Designing a minibinder for a Nocardioides response regulator transcription factor

Target, a response regulator transcription factor from Nocardioides: MPTVLIVEDEPDLAQVMALAIGRAGFDVLTVDTGADARATVSRSAVDVVVMDRGLPDMDGLEATASLREDGFLGAVVVTSGHAGPEHVAACLGAGADEVLGKPFGLADLVDRVRSSTQPATVAEAG

Starting binder: MTYVLRITRGGEVTDREFDDGEDFLDFLFETIPDPFVDYPNGVLTVTSDDPDDPVTMELTIEKPPQ

Here is the predicted structure of the unmutated complex.
């Protein structure tokens, strides 16, 4: 069962994302700071991180870069109120795999999470 | 938890409550098959992307009293 870590300090949004991702068949963990995201990834098997940029302790891009520096190889999907080309480039440069601009499609988020947990099909299909 | 919704559709406002997250999600996706989420001004807002059936939901999630 793939595990998704949601890093989001708005508790209502975090709950709605957790419900939707959980319904799609994932185990879900939720934290509300970048520091807690880093700690959680270090002690738990996390496959996907959904990272909000607007965290109370740091920019989510800083948190993303820290996860990559620590050796996290799973997928990172950043959610951001700013999704213009400069902002997307910054997210990808920090180590994110995908960026969703707010407002974002809830089903689209789930689809991106699902796609990011699928291994290369040759080894699994064969 | 209690999921409290204020729904605006076709100029009408209705209120709904759910005690269960799965019941809330069922209602959400039945009402807005492709829901978009944002939290303008600190209120979690779910909107349809269908210009022929514009729906807006404002969501508040209430914790049980201690």
């Amino acid at each position: 069962m793939p595990t998704v870590l949601i890093v989001e300090d708005e508790p209502d949004l975090a709950q709605v994302m957790a419900l939707a991702i959980g319904r799609a068949g994932f185990d879900v963990l939720t934290v509300d700071t970048g520091a807690d995201a880093r700690a959680t990834v270090s002690r738990s098997a996390v496959d996907v991180v959904v990272m909000d940029r607007g965290l109370p302790d740091m920019d989510g891009l800083e948190a993303t870069a820290s996860l990559r520096e620590d050796g996290f190889l799973g997928a990172v999907v950043v959610t951001s109120g700013h999704a213009g080309p400069e902002h997307v480039a910054a997210c990808l440069g920090a180590g994110a795999d995908e960026v969703l601009g707010k407002p974002f499609g809830l089903a689209d988020l789930v689809d991106r999470v699902r796609s990011s947990t699928q291994p290369a099909t040759v080894a699994e299909a064969g | 938890m209690t999921y409290v919704l204020r729904i605006t559709r076709g100029g009408e406002v209705t209120d709904r409550e759910f005690d269960d997250g799965e019941d809330f999600l069922d209602f959400l996706f039945e009402t807005i098959p492709d829901p978009f989420v944002d939290y303008p001004n600190g209120v979690l807002t779910v909107t349809s992307d269908d210009p022929d059936d514009p729906v807006t939901m404002e969501l508040t999630i209430e914790k049980p009293p201690q």

All structures and binding effects described here are computed predictions, not measurements.

1. Problem: Binder Tyr3 hydrogen-bonds to target Gln15 and touches Leu19, while binder Leu25 rests on target Leu19 and Arg23. If we introduce Y3K and L25F, should we expect the binder to improve? Solution: No, expect a decline. Lys3 forms a salt bridge with target Asp12 and Phe25 meets target Gln15, Val16 and Leu19, but binder Glu22 loses its bonds to target Arg23. The gains apparently fail to cover the losses, and the starting binder remains the parent sequence.

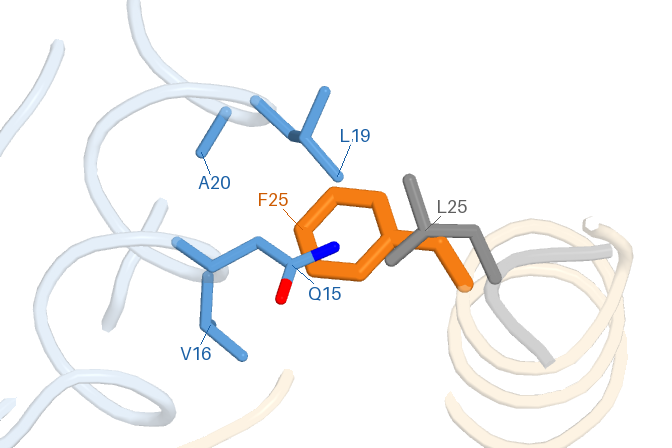
L25F near target Gln15, Val16, Leu19 and Ala20, with the old binder laid onto the new pose (old side chain gray, new orange, target residues blue). Here and below, any dashes link polar atoms that lie close in one sampled model; some don't hold up in repeat predictions, and the text doesn't count them.

2. Problem: Binder Leu25 lies against target Leu19 and Arg23, and binder Pro35 touches target Leu106 and shares a backbone hydrogen bond with it. Up, down or flat: how do L25Q and P35F affect binding? Solution: Sharply down, by prediction. No reliable pose emerges, so the new contacts are unknown. Losing a hydrophobic side chain or proline's hold on the loop could be responsible.

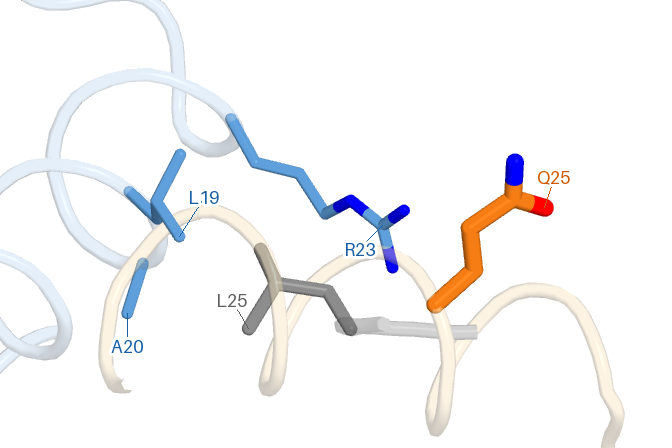
L25Q laid onto the parent's pose, beside target Leu19, Ala20 and Arg23.

3. Problem: Phe29 in the binder's helix grazes target Arg23 and Leu106, and binder Ile61 sits against target Asp12 and Gln15. How would you characterise the impact of F29P and I61R on the bound state? Solution: It is predicted to be greatly destabilised, with no trustworthy placement of the binder. Proline may break the helix, though the added charge could also contribute.

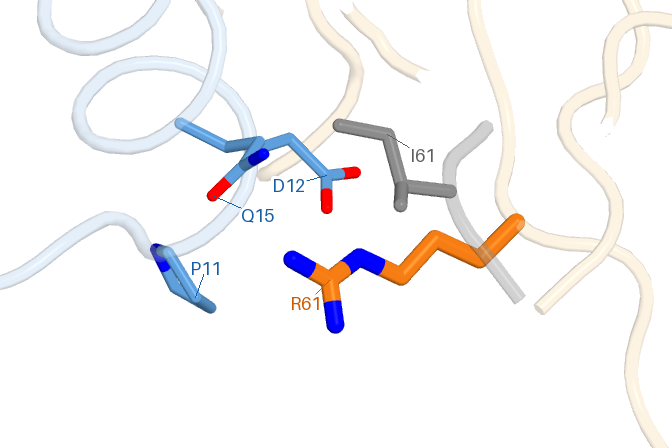
I61R laid onto the parent's pose, beside target Pro11, Asp12 and Gln15.

4. Problem: Binder Leu28 lightly brushes target Leu106, and binder Leu44, on strand 4, contacts target Asp12, Leu13 and Val16. Can you tell whether L28P and L44K make this a weaker binder? Solution: Yes, a much weaker one is predicted, and its pose is uncertain. Another proline in the helix and a charge beside hydrophobic target residues are both plausible causes.

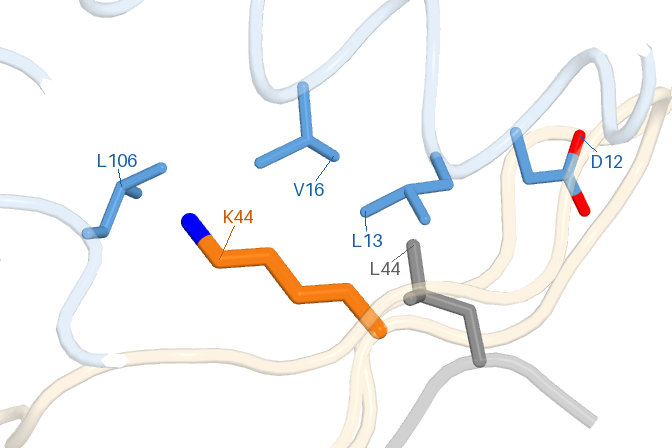
L44K laid onto the parent's pose, among target Asp12, Leu13, Val16 and Leu106.

5. Problem: Binder Val37, on strand 3, touches target Leu13 and Phe104 and pairs with the latter's backbone; binder Leu28 just reaches target Leu106. In which direction do L28A and V37A push binding? Solution: Steeply downward in the prediction, which gives no dependable pose. Two smaller side chains may leave gaps at the interface or within the binder.

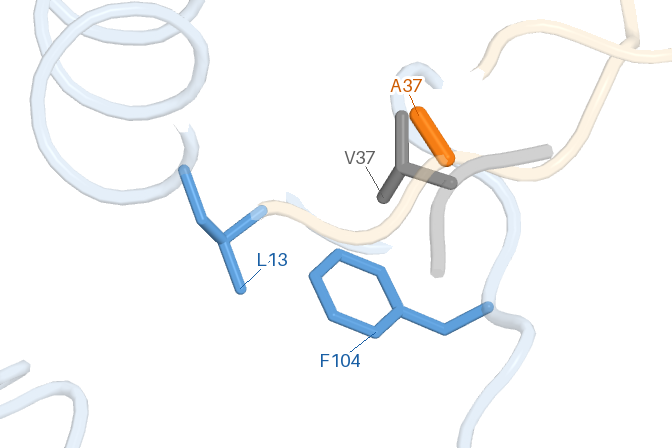
V37A laid onto the parent's pose, beside target Leu13 and Phe104.

6. Problem: Binder Phe36 covers target Pro103, Phe104 and Gly105, and binder Leu44 meets target Asp12, Leu13 and Val16. Binder Thr45 and Lys63 make no lasting contact. Do F36H, L44V, T45V and K63W make a better binder? Solution: Yes, they are predicted to. His36 keeps the same partners, Val44 gives up target Val16, and Val45 stays out of contact. Trp63 lies on target Pro11 and Gln15 and hydrogen-bonds to Asp12, which also gains a bond to binder Ile61's backbone. Binder Val37 now reaches target Leu106. Tryptophan's broad ring is a plausible contributor, but its effect is not isolated. This mutant becomes the parent sequence.

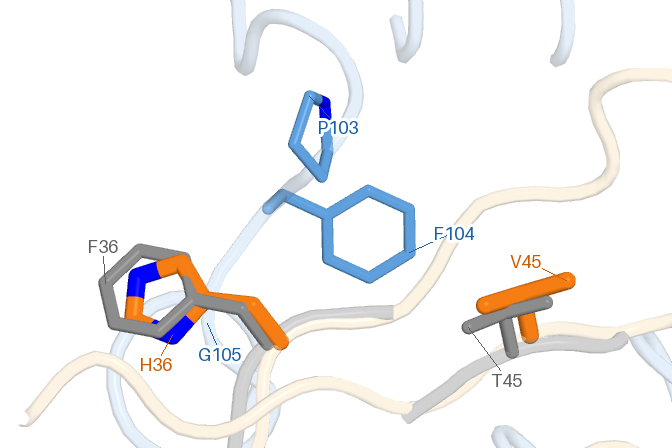
F36H and T45V, with target Pro103, Phe104 and Gly105.

7. Problem: Binder Glu22 holds target Arg23 through a salt bridge and a backbone hydrogen bond, and binder Leu25 touches target Leu19 and Arg23. If we introduce E22D and L25E, should we expect improvement? Solution: No, expect a decline. Glu25 forms its own salt bridge with target Arg23, but Asp22 disengages and binder Phe24 and Phe29 lose hydrophobic contacts. The relocated charge pair seems a poor exchange.

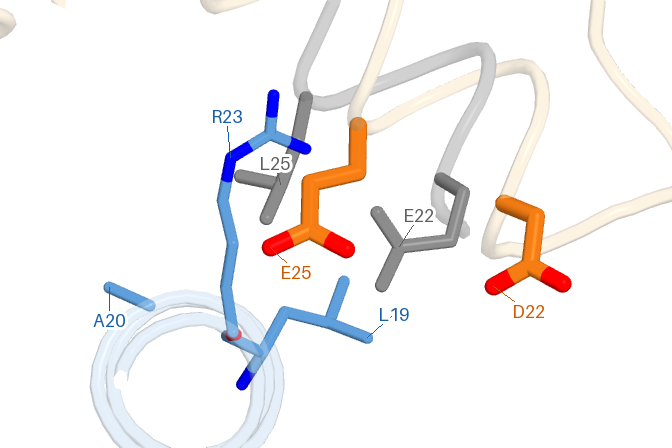
L25E and E22D, with target Leu19, Ala20 and Arg23.

8. Problem: Binder Phe29 now rests on target Leu106, and binder Asp38 on target Pro103. Up, down or flat: how do F29W and D38V affect binding? Solution: Down, according to the prediction. Trp29 and Val38 keep those same partners, so the contacts do not explain the decline.

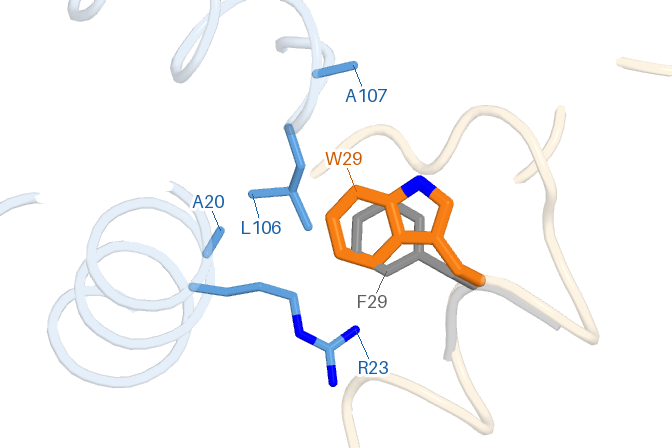
F29W, with target Ala20, Arg23, Leu106 and Ala107.

9. Problem: Binder Leu25 contacts target Leu19 and Arg23, and binder Asp26 forms a salt bridge with that arginine. How would you characterise the impact of L25I and D26E on the bound state? Solution: Its predicted stability is essentially unaltered. Ile25 adds target Ala20 and Glu26 keeps the salt bridge, while binder Glu22 lets go of target Arg23. Gains and losses probably cancel, and neither edit is kept.

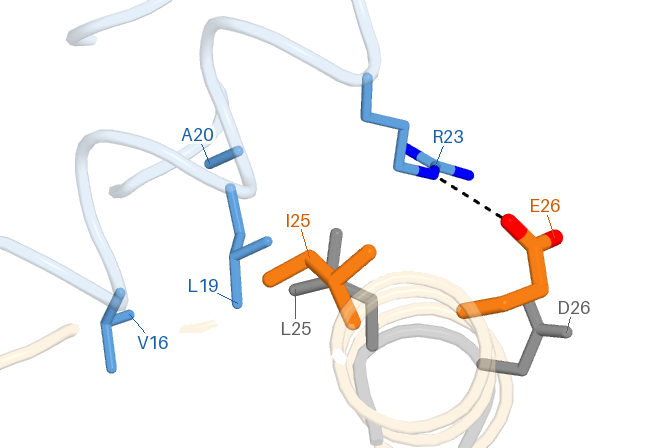
L25I and D26E, with target Val16, Leu19, Ala20 and Arg23.

10. Problem: Binder Glu22 bonds to target Arg23, and binder Leu25 leans on target Leu19 and Arg23. Might E22Y and L25F make this a weaker binder? Solution: Yes, a weaker binder is predicted. Tyr22 finds no steady partner, and Phe25 leaves the arginine to lie among target Val16, Leu19, Ala20 and Leu106. Wider hydrophobic contact apparently cannot replace the grip on target Arg23.

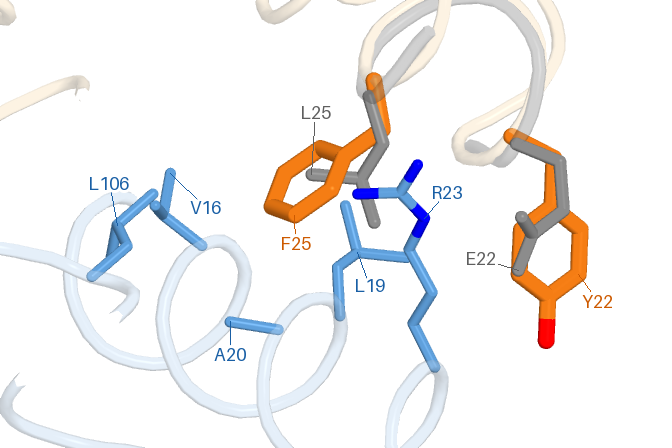
L25F and E22Y, with target Val16, Leu19, Ala20, Arg23 and Leu106.

11. Problem: Binder Glu22 pairs with target Arg23, while binder Trp63 engages target Pro11, Asp12 and Gln15. In which direction do E22Q and W63E push binding? Solution: Downward, as modelled. Gln22 hydrogen-bonds to the arginine but cannot form a salt bridge, and Glu63 loses touch with the target. The missing charge pair, the missing ring or repulsion from target Asp12 could each matter.

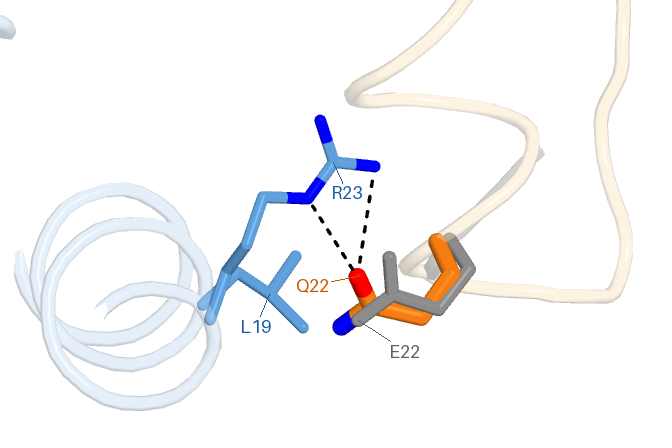
E22Q, with target Leu19 and Arg23.

12. Problem: Binder Tyr39 touches target Glu10, Leu13 and Lys102 and hydrogen-bonds to target Asp52 and Lys102; binder Leu28 skims target Leu106. Do L28F and Y39F make a better binder? Solution: No, a far worse one is predicted. Phe28 settles against target Leu106, but binder Phe29 loses that contact, and Phe39 retains only target Glu10. The cause may be the lost hydroxyl, crowding by Phe28, or both.

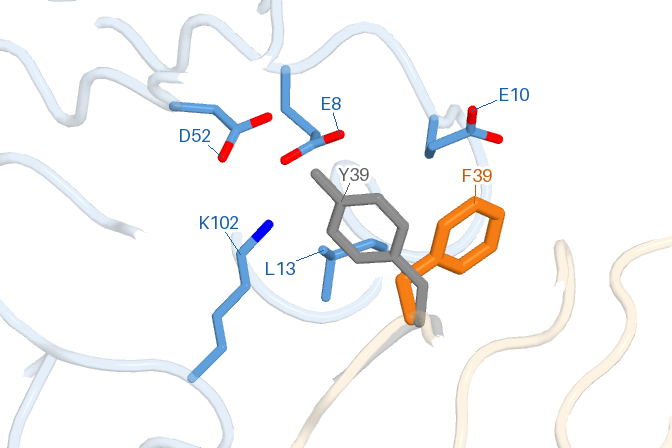
Y39F, with target Glu8, Glu10, Leu13, Asp52 and Lys102.

13. Problem: Binder Tyr3 engages target Gln15 and Leu19, and binder His36 lies along the target loop from Pro103 to Gly105. If we introduce Y3Q and H36L, should we expect improvement? Solution: No, expect a large decline. Gln3 makes no stable contact, Leu36 hardly reaches the loop, and binder Trp63 loses its hydrogen bond to target Asp12. Flat rings may suit these surfaces better, although the two effects cannot be separated.

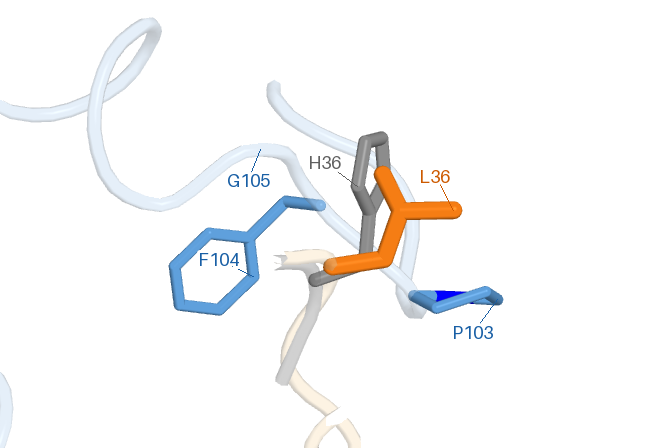
H36L, with target Pro103, Phe104 and Gly105.

14. Problem: Binder His36 lines the same target loop, binder Val37 meets target Leu13, Phe104 and Leu106, and binder Tyr39 bonds to target Asp52 and Lys102. Binder Ile7 has no steady target partner. Up, down or flat: how do I7T, H36Y, V37A and Y39F affect binding? Solution: Far down, by prediction. Tyr36 loses target Pro103, Ala37 keeps its backbone bond but otherwise touches only target Leu106, and Phe39 retains only target Glu10. Thinner packing along strand 3 is a likely cause, and Thr7, still out of contact, might disturb the fold.

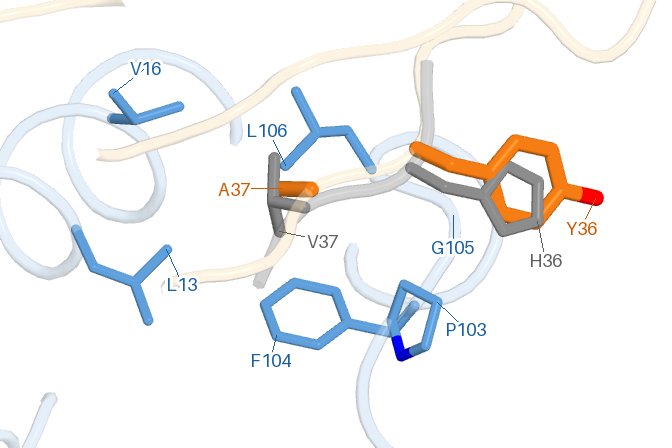
V37A and H36Y, with target Leu13, Val16 and Pro103 through Leu106.

15. Problem: Binder Val46 and Glu58, on strands 4 and 5, make no sustained contact with the target. How would you characterise the impact of V46F and E58Y on the bound state? Solution: It is predicted to be stabilised. Phe46 reaches target Val16 and Tyr58 stays clear, while binder Val37 loses target Leu13 and Leu106. The larger hydrophobic side chain at 46 may fill a gap, though Tyr58 could help indirectly. Both edits enter the parent sequence.

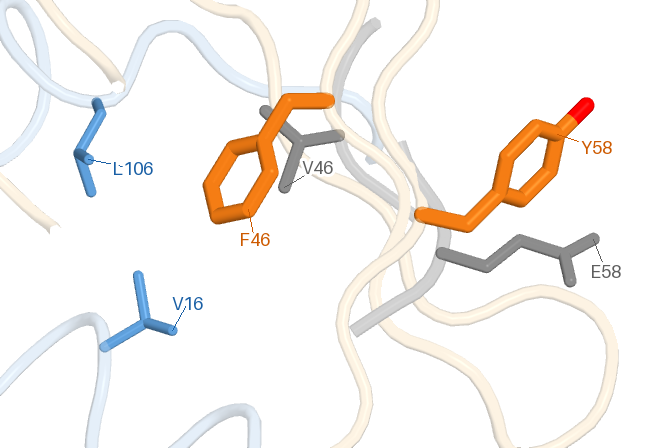
V46F and E58Y, with target Val16 and Leu106.

16. Problem: In this parent sequence, binder Tyr39 touches and hydrogen-bonds to target Glu10 alone, and binder Ile7 remains off the interface. Would you say I7V and Y39F make a weaker binder? Solution: Not weaker, just about equivalent in the prediction. Phe39 contacts target Glu10 and Leu13, and Val7 gains no partner. The hydroxyl seems dispensable here, perhaps because it no longer bonds to target Asp52 and Lys102. Neither edit is kept.

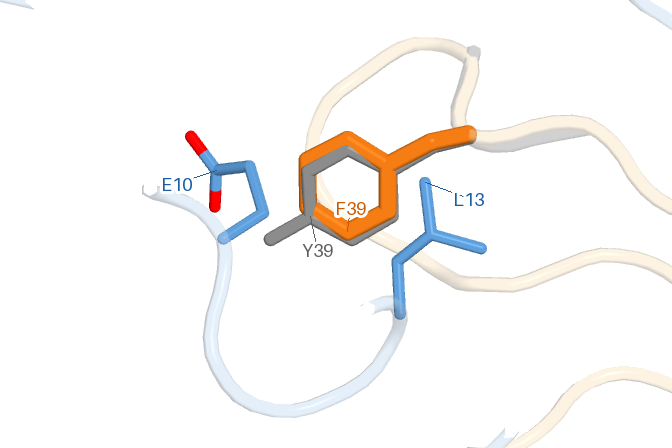
Y39F, with target Glu10 and Leu13.

17. Problem: Binder Pro40, on strand 3, has no regular target contact, and binder Thr60 grazes target Asp12. In which direction do P40K and T60K push binding? Solution: Upward, as computed. Lys40 stays out of contact, Lys60 still only grazes the aspartate, and binder Asp38 gains target Lys102. These contacts explain little, though added positive charge may complement target Glu10 and Asp12 from a distance. This mutant becomes the parent sequence.

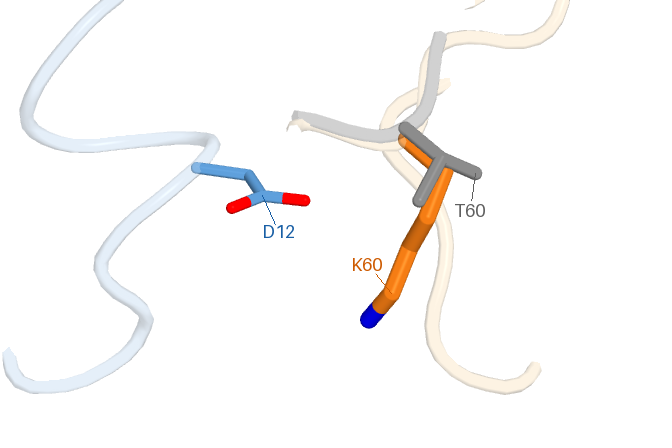
T60K, with target Asp12.

18. Problem: Binder Phe46 rests on target Val16, and binder Lys60 brushes target Asp12. Do F46L and K60R make a better binder? Solution: No, it is predicted to be much the same. Arg60 preserves the charge and the glancing contact. Leu46 only skims target Val16 and Leu106, but binder Val37 regains target Leu13 and Leu106, which may compensate. The parent sequence stands.

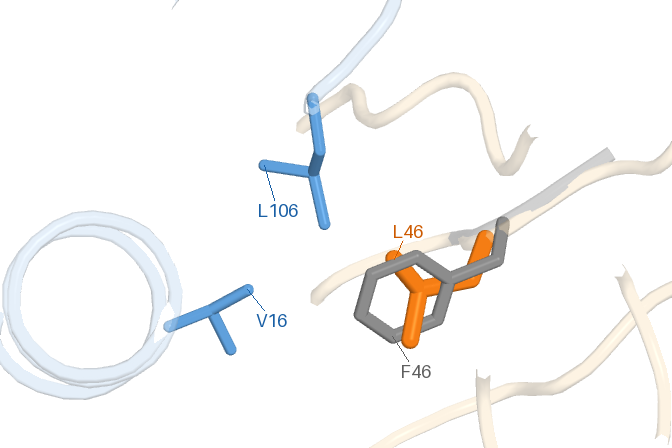
F46L, with target Val16 and Leu106.

19. Problem: Binder Glu22 bonds to target Arg23, while binder His36, Val37 and Asp38 together follow the target loop from Lys102 to Gly105. If we introduce E22Y, H36Y, V37W and D38E, should we expect improvement? Solution: No, expect a steep decline. Trp37 adds target Leu13, Val16, Met17 and Leu106, and Tyr36 keeps its neighbours. However, Tyr22 touches target Leu19 and Arg23 without the former bonds, and Glu38 disengages. Lost polar bonds or excess bulk may outweigh the added packing.

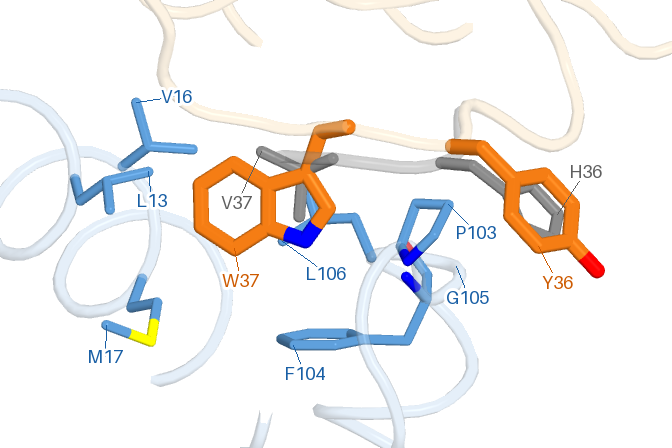
V37W and H36Y, with target Leu13, Val16, Met17 and Pro103 through Leu106.

The best design is mutant 17, which carries F36H, P40K, L44V, T45V, V46F, E58Y, T60K and K63W and is predicted to bind far better than the starting binder.

Final sequence: MTYVLRITRGGEVTDREFDDGEDFLDFLFETIPDPHVDYKNGVVVFTSDDPDDPVTMYLKIEWPPQ

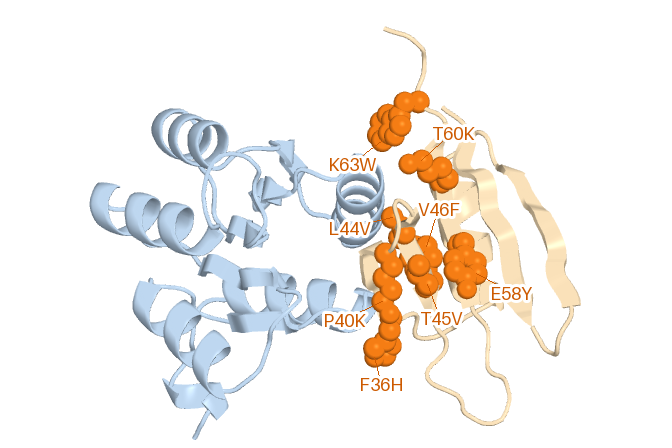
The whole final complex, with the target pale blue, the binder pale orange and side chains that differ from the start as orange spheres.

What does this target want from a binder? Along the target's Lys102 to Leu106 stretch, the predictions favor backbone pairing through binder Pro35 and Val37, with a ring such as histidine at 36 and aspartate at 38. Valine appears well sized for 37, since mutants carrying alanine or tryptophan there fare much worse, though always alongside other edits. An aromatic ring at binder position 39 meets target Glu10, and the value of its hydroxyl may depend on the surroundings.

Along the target helix, the predictions favor acidic binder residues at 22 and 26 around target Arg23, with binder Tyr3, Phe24 and leucine or isoleucine at 25 covering target Leu19. They also favor hydrophobic side chains at binder positions 44 and 46 facing target Leu13 and Val16, and binder Ile61 and Trp63 near target Asp12 and Gln15. Lysines at binder positions 40 and 60 are favored as a pair, despite little direct contact.

The mutants that the predictions disfavor suggest avoiding proline in the binder's helix, a charge at 44, polar or aromatic residues at 25, replacement of Glu22, and loss of the rings at 3, 36 and 63. Because every mutant combines edits, each of these preferences remains an inference.